Nanobody replacements against a Corynebacterium callunae NADH-flavin reductase

The target is an NADH-flavin reductase from Corynebacterium callunae, or possibly one domain of it, and the binder is a 121-residue nanobody.

Target sequence: MAVVRDGAKARDLFGEDAVIIEKDALELASTDLAGLEVVVNAFSTSPDTAEKHIELSRNLVAAASANTRLVFILGAGSLTNPETGRPFVEVLRELPDAAAWINIPEQQFKQLEYLRTVDDVQWVGVSPQAQYPAEGPATTPQLGTDSLLLAADGQSHTTAGTMAIAIVDEIENPQHRNTRFTVSDA

Starting nanobody: QVQLVESGGGLVQPGGSLRLSCAASGIFLGLFFFGWYRQAPGKQRELVARSLSPSLLSYADSVKGRFTISRDNDKSTVYLQMNSLKPEDTAVYYCNIGLSHSDGWYYFDSWGQGTQVTVSS

Computed backbone of the complex, before any changes:
Amino acid sequence: MAVVRDGAKARDLFGEDAVIIEKDALELASTDLAGLEVVVNAFSTSPDTAEKHIELSRNLVAAASANTRLVFILGAGSLTNPETGRPFVEVLRELPDAAAWINIPEQQFKQLEYLRTVDDVQWVGVSPQAQYPAEGPATTPQLGTDSLLLAADGQSHTTAGTMAIAIVDEIENPQHRNTRFTVSDA
Amino acid sequence: QVQLVESGGGLVQPGGSLRLSCAASGIFLGLFFFGWYRQAPGKQRELVARSLSPSLLSYADSVKGRFTISRDNDKSTVYLQMNSLKPEDTAVYYCNIGLSHSDGWYYFDSWGQGTQVTVSS
Repeated sequence: MAVVRDGAKARDLFGEDAVIIEKDALELASTDLAGLEVVVNAFSTSPDTAEKHIELSRNLVAAASANTRLVFILGAGSLTNPETGRPFVEVLRELPDAAAWINIPEQQFKQLEYLRTVDDVQWVGVSPQAQYPAEGPATTPQLGTDSLLLAADGQSHTTAGTMAIAIVDEIENPQHRNTRFTVSDA
Repeated sequence: QVQLVESGGGLVQPGGSLRLSCAASGIFLGLFFFGWYRQAPGKQRELVARSLSPSLLSYADSVKGRFTISRDNDKSTVYLQMNSLKPEDTAVYYCNIGLSHSDGWYYFDSWGQGTQVTVSS
């Protein structure tokens, strides 16, 4: 099952096995998740509402049964920048007009910090790289743990297609438990 | 703080060539998309070329086959090679660098001060 803002997009990415819940994710209860083996959180926010990332995560954790595995699509801000050894969000803070949007990667970083305290529900977090375009070719996912990566072209990006492949691969053959991994295009 | 400085503009005859440069200080270019825009007097700023990735390039129809966008990450510099210049290419050219996601998770655009390109006989 997937909690996604665009039901048609979710079926295009994850196929017919995706069950789309179009309910406000903050109103989800254990009955909404009953019988589901996998729940994908693909929720996004505006900067003004970015605290919802943490609230939604708490709600999903509270609603999930022991047989449910939670998959969170996270942001890249918590990835280590190899150039500095510091989080990518520190680069983002220094960009012009960052105040208008920085709350999103900040709250997604705090979302990951919260998830790392969760040990009684199965979860996995998946972060894209610096660029996360909807367009572009799907490639063989290149996996990492906590760092920004460069694709073969020397740039840091993950297309939506590559991300979808990596998520489906993890769902079908789990390799990560209660941790975050990152995905790069080839 | 990110700073963008365009250079390489000038006066050139029709059919000539120029290479514009955009030096980007304070950032590693491999993390960002980049592009070139131009604005002629009395007109709106328009896209000339943009690179989201090597496999996702956009060019304005009026410059396809004549202009080439590229980068040198080691020098933190973005380029626009302009060949077969025409009088209608006369404009102030701006480089643009940014970070965007299709789902609107976060956006950033930064613009340089521009460099003048004048194509006249």

The site is mostly loops, around target residues 130 to 137 and 148 to 157, flanked by helical residues such as Phe88 and Trp101. Numbering is sequential along each chain, with no antibody scheme. All structures and effects come from comparing computed models, and none is measured. Each candidate is built on, and compared with, the template, meaning the best design so far.

The first candidate changes Leu31 to Phe in CDR1, where the leucine rests against target Phe88, Ala130 and Leu148 and its backbone hydrogen-bonds to Gln131. Predicted binding is stronger, and this becomes the template. The ring keeps those contacts and reaches target Asn81 and Ser156, probably filling this largely nonpolar patch more completely.

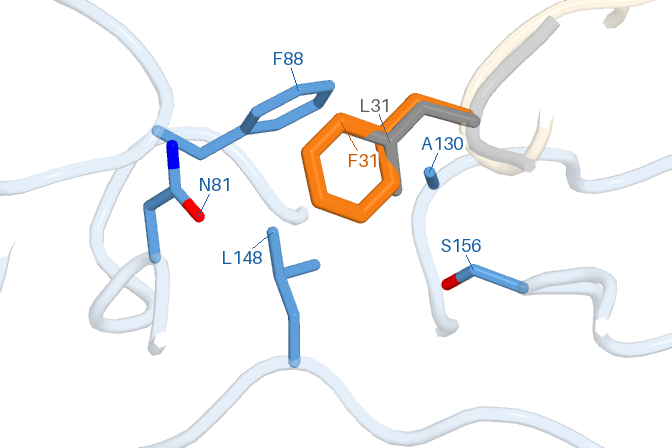
Leu31 to Phe near Asn81, Phe88 and Leu148, with the old side chain gray, the new one orange and target residues blue. Each close-up shows one of several predicted models, with close polar atoms joined by dashes; the text counts only contacts that most of the models share.

Gly104 in CDR3 has no steady contact with the target. Changing Gly104 to Phe leaves predicted binding about level, so the template stays. The ring meets target Ile104, which apparently adds little.

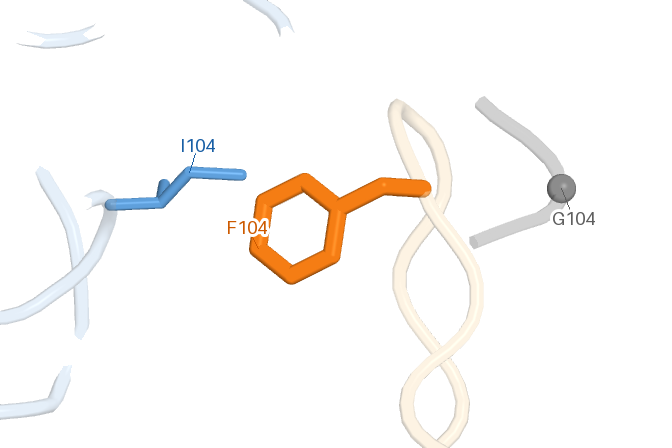
Gly104 to Phe beside target Ile104, with the old binder laid onto the new pose.

Next comes Phe28 to Ser, at a CDR1 position lying against target Leu150. The predicted loss is large. Serine hydrogen-bonds to target Glu83, but that seems a poor exchange for the ring's broad surface.

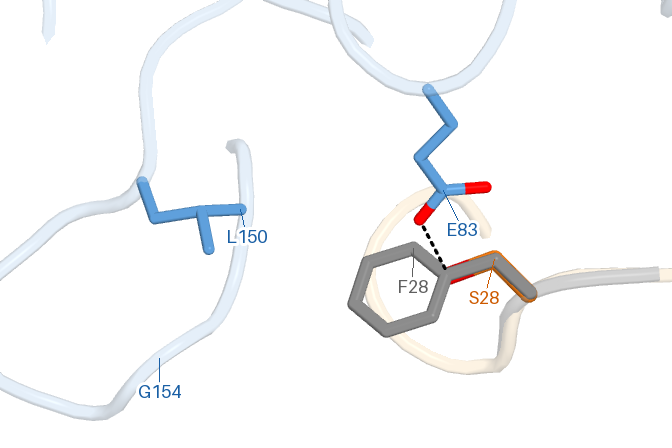
Phe28 to Ser near target Glu83, Leu150 and Gly154.

One candidate combines Phe33 to Tyr in CDR1 with His101 to Asp, Gly104 to Ala and Phe108 to Tyr in CDR3. Phe33 grazes target Gln131, His101 lies on Tyr132, Gly104 has no steady partner, and Phe108 brushes Pro96, Asp97 and Trp101. The result is a predicted gain, and all four replacements enter the template. Tyr33 now packs against target Gln131 and Tyr108 against Trp101 and Ile104, while Asp101 and Ala104 touch little. The binder's N-terminus also picks up target Glu94. Closer aromatic packing may be responsible, but no replacement is isolated.

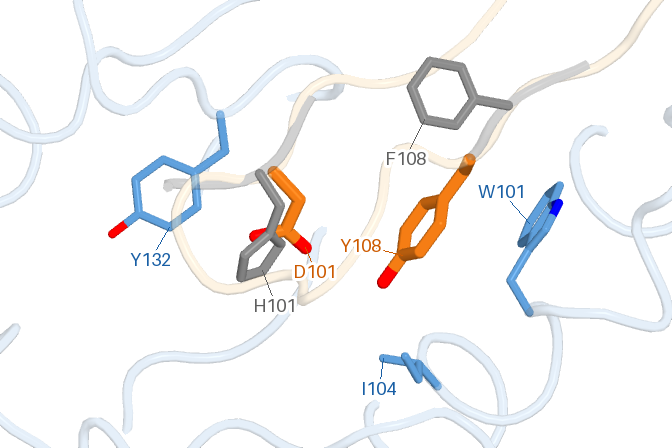
Phe108 to Tyr and His101 to Asp, with target Trp101, Ile104 and Tyr132.

Phe31 to Ser, Phe32 to Asp, Tyr106 to Gln and Ser110 to Gln are tried together. Phe31 occupies its patch, Phe32 covers target Phe88, Leu92 and Leu95, Tyr106 meets Pro47 and Trp101, and Ser110 holds Pro96. Predicted binding is far weaker, and the model cannot place the binder reliably. Stripping three rings from nonpolar surfaces is the likely cause.

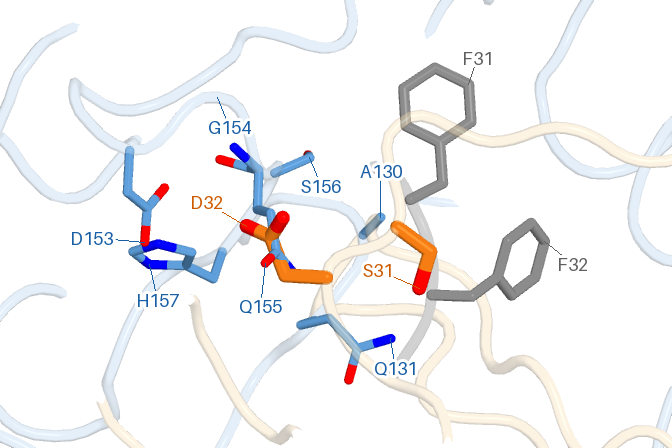
Phe31 to Ser and Phe32 to Asp, laid onto the earlier design's pose, near target Ala130, Gln131 and Ser156.

Phe31 to Glu alters only the ring beside target Phe88, Ala130 and Leu148. This brings a predicted loss. Glutamate hydrogen-bonds to target Asn81 and still touches Phe88 and Leu148, but leaves Ala130 and Ser156. A charge is probably costly among these hydrophobic neighbors.

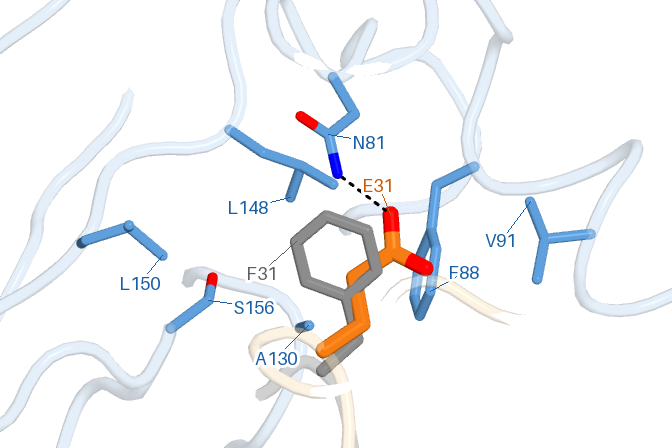
Phe31 to Glu among target Asn81, Phe88, Ala130 and Leu148.

Another set is Phe32 to Glu, Tyr33 to Phe, Leu99 to Phe and Tyr108 to Trp. Phe32 and CDR3's Leu99 share target Phe88 and Leu92, while Tyr33 lies on Gln131 and Tyr108 on Trp101 and Ile104. Predicted binding falls sharply, and no dependable pose emerges. An acid at position 32 is again a suspect, although the larger side chains at 99 and 108 could also crowd the interface.

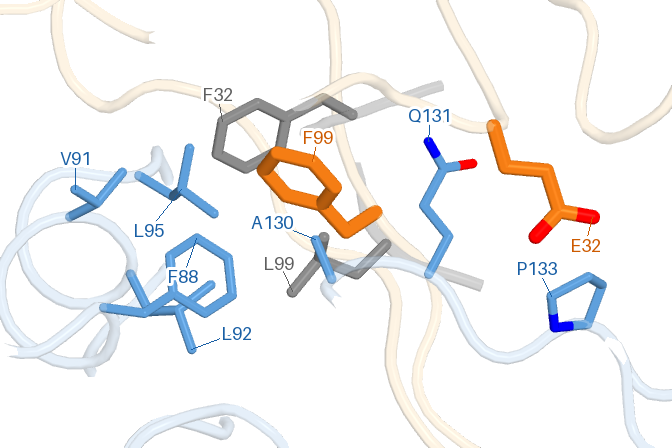
Leu99 to Phe and Phe32 to Glu, with target Phe88, Leu92, Leu95 and Ala130.

Pro54 to Ala in CDR2 is paired with Ser100 to Glu in CDR3. The proline touches target Asp153 and Gln155, and the serine's backbone bonds to Gln131 and Tyr132. Predicted binding strengthens, and the pair joins the template. Glu100 keeps those bonds, lies along target Pro133 and hydrogen-bonds to the Ala134 backbone. Ala54, which has the backbone NH that proline lacks, gains a backbone hydrogen bond to target Asp153. Either or both could explain the gain.

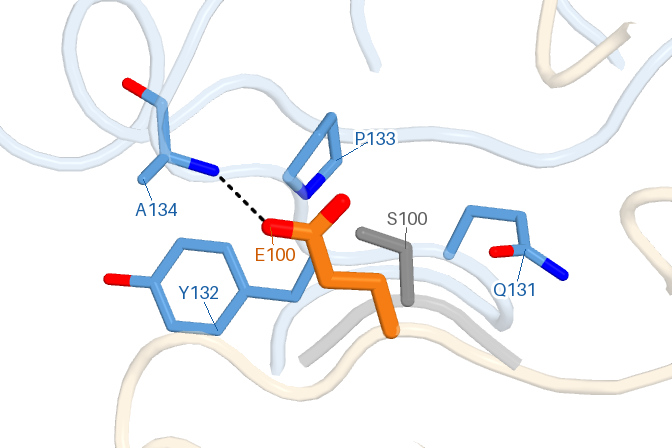
Ser100 to Glu along target Gln131, Tyr132, Pro133 and Ala134.

Phe28, now against target Glu83 and Leu150, is revisited as Phe28 to His. Predicted binding hardly moves, and the template keeps Phe. Histidine retains Glu83 but leaves Leu150. Set beside the serine result, this suggests that a ring matters more than the Leu150 contact itself.

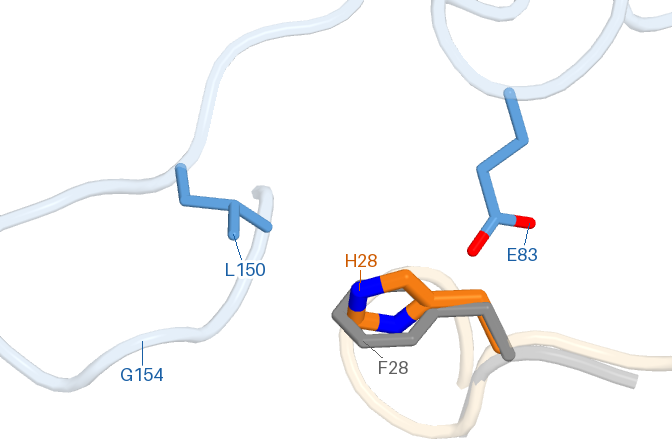
Phe28 to His near target Glu83, Leu150 and Gly154.

Leu52 to Tyr changes a CDR2 residue that sits on target Gln131 and Pro133, with a backbone bond to Gln155. Predicted binding is weaker. Only the backbone bond survives, and binder Leu56 loses target Pro133 and Glu135. The longer, rigid ring probably cannot settle where leucine does.

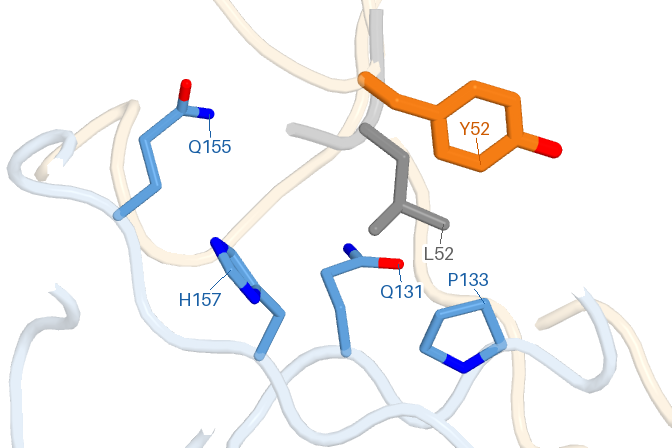
Leu52 to Tyr with target Gln131, Pro133, Gln155 and His157.

The next candidate carries Gly30 to Leu, Phe32 to Leu, Asp101 to Thr and Ser102 to Lys. Gly30 pairs with the backbone of target Ser156, Phe32 spans Phe88, Val91, Leu92 and Leu95, Asp101 skims Gln108 and Tyr132, and Ser102 bonds to Tyr132. A large predicted loss follows. Leu30 forfeits the backbone bond, Leu32 reaches only target Leu95, and Lys102 brings its positive charge near target Arg5. Each could contribute.

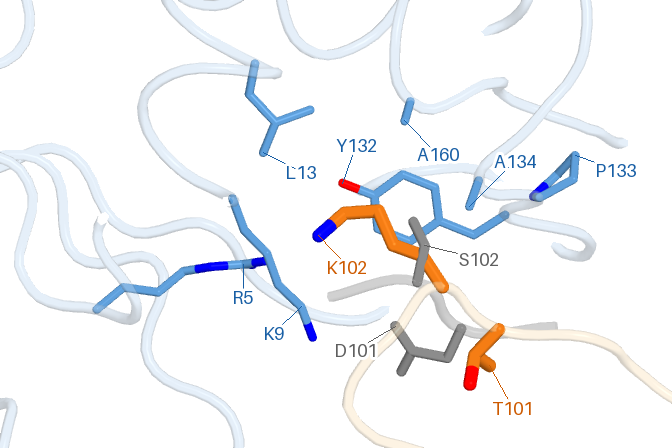
Ser102 to Lys and Asp101 to Thr near target Arg5, Tyr132, Ala134 and Ala160.

Tyr33 to Leu comes with Ser51 to Tyr, Leu52 to Tyr and Ala54 to Gly. Tyr33 and Leu52 both touch target Gln131, Ser51 grazes Gln155, and Ala54 bonds to Asp153. Here the model gives a predicted loss. Leu33 still meets Gln131, but neither new tyrosine finds a steady partner and Gly54 loses the Asp153 bond. CDR2 appears to loosen, consistent with the effect of Tyr52 alone.

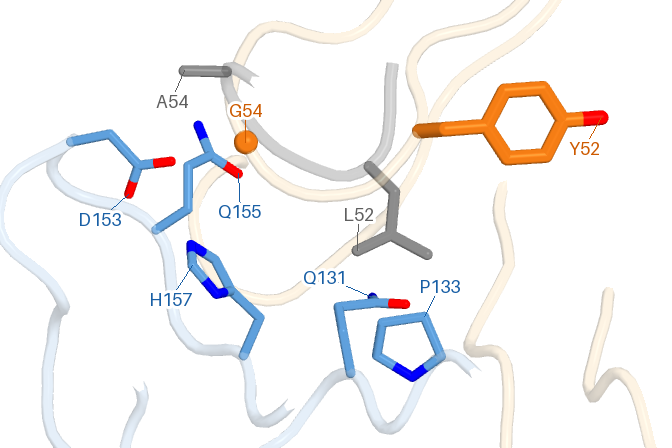
Leu52 to Tyr and Ala54 to Gly, with target Gln131, Pro133, Asp153 and Gln155.

Gly30 to Tyr, Phe31 to Tyr, Ser53 to Lys and Ser110 to Arg form another candidate. Gly30 bonds to target Ser156, Phe31 fills its patch and bonds to Gln131, Ser53 touches His157, and Ser110 bonds to the Pro96 backbone. Predicted binding is much weaker. Tyr30 adds a hydrogen bond to target Glu83 and Lys53 a salt bridge to Asp185, but the bonds from 31 to Gln131 and from 110 to Pro96 disappear. The new contacts apparently do not compensate, and the cause cannot be assigned to one replacement.

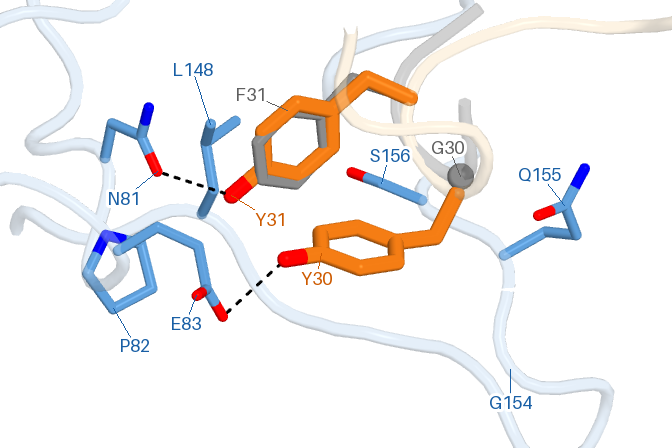
Phe31 to Tyr and Gly30 to Tyr near target Asn81, Glu83, Leu148 and Ser156.

A further candidate takes Tyr33 to Gln, Leu52 to Arg, Leu99 to Asp and Asp101 to Ser. Tyr33 and Leu52 flank target Gln131, Leu99 rests on Phe88, Leu92 and Ala130, and Asp101 makes only glancing contact. The predicted loss is steep. The binder shifts, with Arg52 forming a salt bridge to target Glu135 and Asp99 leaving the hydrophobic patch. Losing the packing of both leucines plausibly outweighs the charge pair.

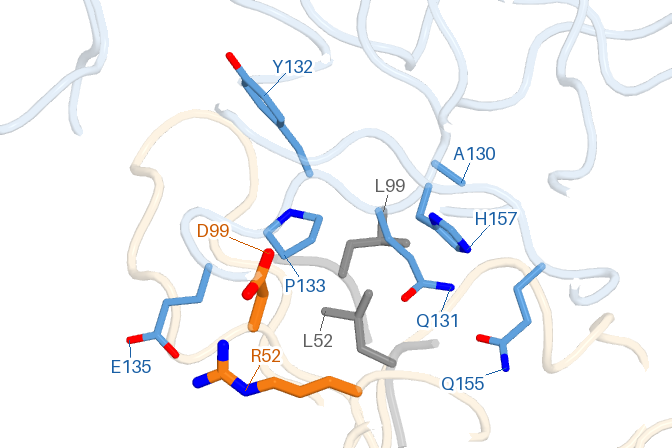
Leu52 to Arg and Leu99 to Asp around target Ala130, Gln131, Pro133 and Glu135.

At the CDR3 tip, Asp103 to Tyr accompanies Trp105 to Tyr. Asp103 touches target Ile73 and Tyr132, and Trp105 leans on Lys9. Predicted binding is essentially unchanged, and the template stands. Tyr103 spreads over target Lys9, Asp12, Tyr132, Ala134 and Ala160, and Tyr105 meets Ser44. These additions may be offset by binder Val2 losing target Glu94.

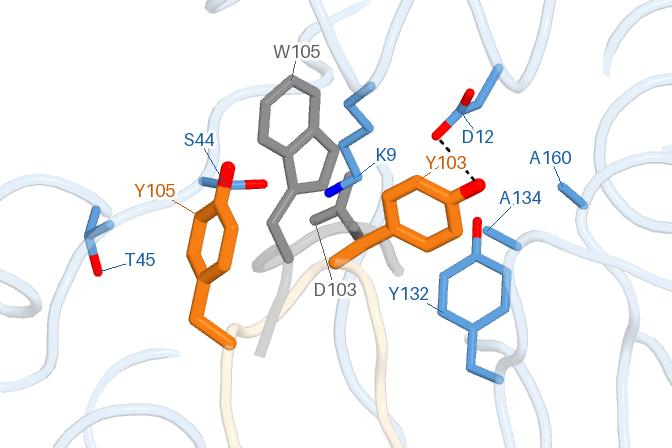
Asp103 to Tyr and Trp105 to Tyr near target Lys9, Asp12, Ser44 and Tyr132.

Phe31 to Tyr returns with Trp105 to Gly, altering the ring beside target Phe88 and the one on Lys9. There is no clear predicted change, so neither is kept. Tyr31 hydrogen-bonds to target Asn81 and preserves the Gln131 bond and much of the packing, while Gly105 has no steady contact. Unless their effects cancel, position 31 accepts a hydroxyl and Trp105 contributes little.

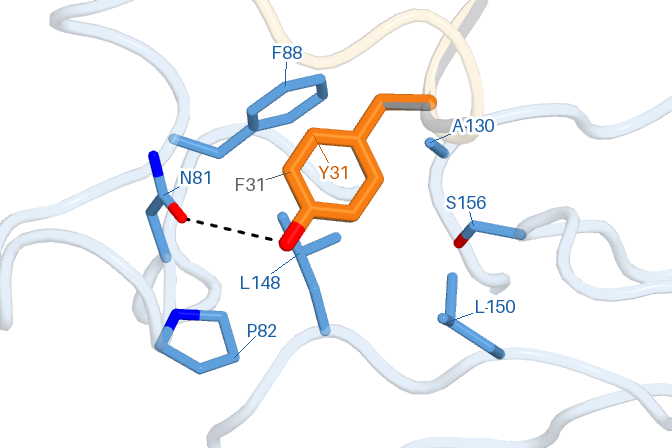
Phe31 to Tyr among target Asn81, Phe88, Leu148 and Ser156.

Gly30 to Ala, Tyr33 to Phe, Leu52 to Ser and Glu100 to Gly are combined. Gly30 bonds to target Ser156, and the other three all contact Gln131, with Glu100 continuing along to Ala134. Predicted binding weakens greatly. Ala30 keeps its bond, but Phe33 and Gly100 scarcely reach the target, and Ser52 trades its packing for a backbone bond to Gln131. The hold on the Gln131 loop seems to give way.

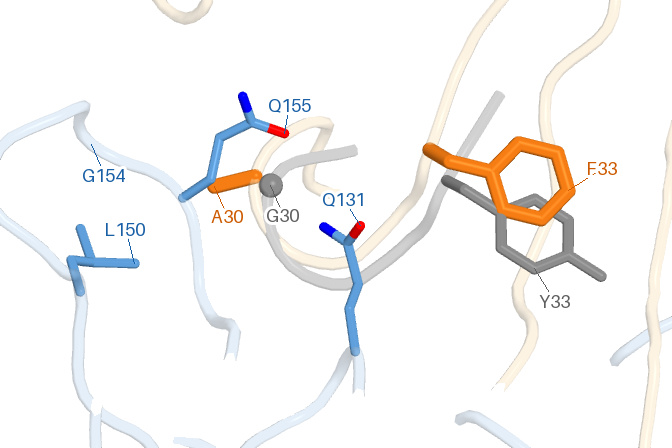
Gly30 to Ala and Tyr33 to Phe, with target Gln131, Leu150, Gly154 and Gln155.

Glu100 to Pro changes just the residue that bonds to target Gln131, Tyr132 and Ala134. It produces a large predicted loss. Proline packs against Gln131 and Pro133 and keeps the Tyr132 bond, but the Gln131 and Ala134 bonds vanish, as does the link from binder Phe31 to Gln131. Lacking both a backbone NH and a polar side chain, proline probably cannot sustain this network.

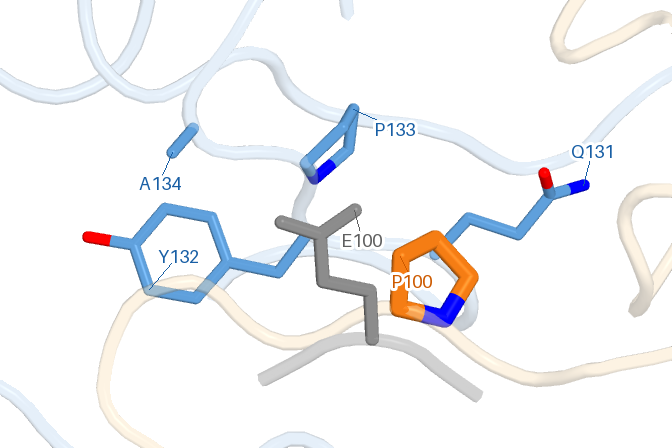
Glu100 to Pro along target Gln131, Tyr132, Pro133 and Ala134.

The best design overall carries Leu31 to Phe, Phe33 to Tyr, Pro54 to Ala, Ser100 to Glu, His101 to Asp, Gly104 to Ala and Phe108 to Tyr. Its predicted binding is far stronger than that of the starting nanobody, and its interface is modelled with confidence.

Final nanobody: QVQLVESGGGLVQPGGSLRLSCAASGIFLGFFYFGWYRQAPGKQRELVARSLSASLLSYADSVKGRFTISRDNDKSTVYLQMNSLKPEDTAVYYCNIGLEDSDAWYYYDSWGQGTQVTVSS

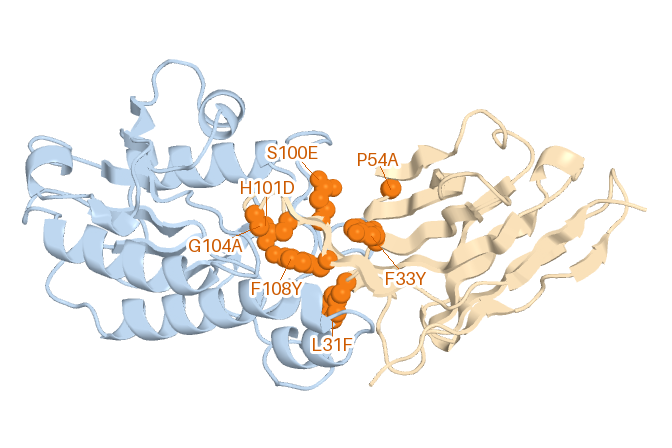
The whole final complex, with the target pale blue, the binder pale orange and side chains that differ from the start as orange spheres.

For this target, the predictions favor hydrophobic cover around Phe88 together with hydrogen bonds along Gln131 to Ala134. On the binder, they favor Phe or possibly Tyr at 31, a ring at 28, Leu rather than Tyr at 52, and a residue at 100 that keeps its backbone NH, with Glu also reaching target Ala134. Combined replacements give less direct support for Gly30, Phe32, Tyr33, Ala54, Leu99 and Tyr108. Positions 103 to 105 look tolerant, and extra contacts there bring no predicted gain. The predictions argue against acids on the hydrophobic patch at 31, 32 and 99, serine at 28, proline at 100, and giving up close packing for a lone hydrogen bond or salt bridge.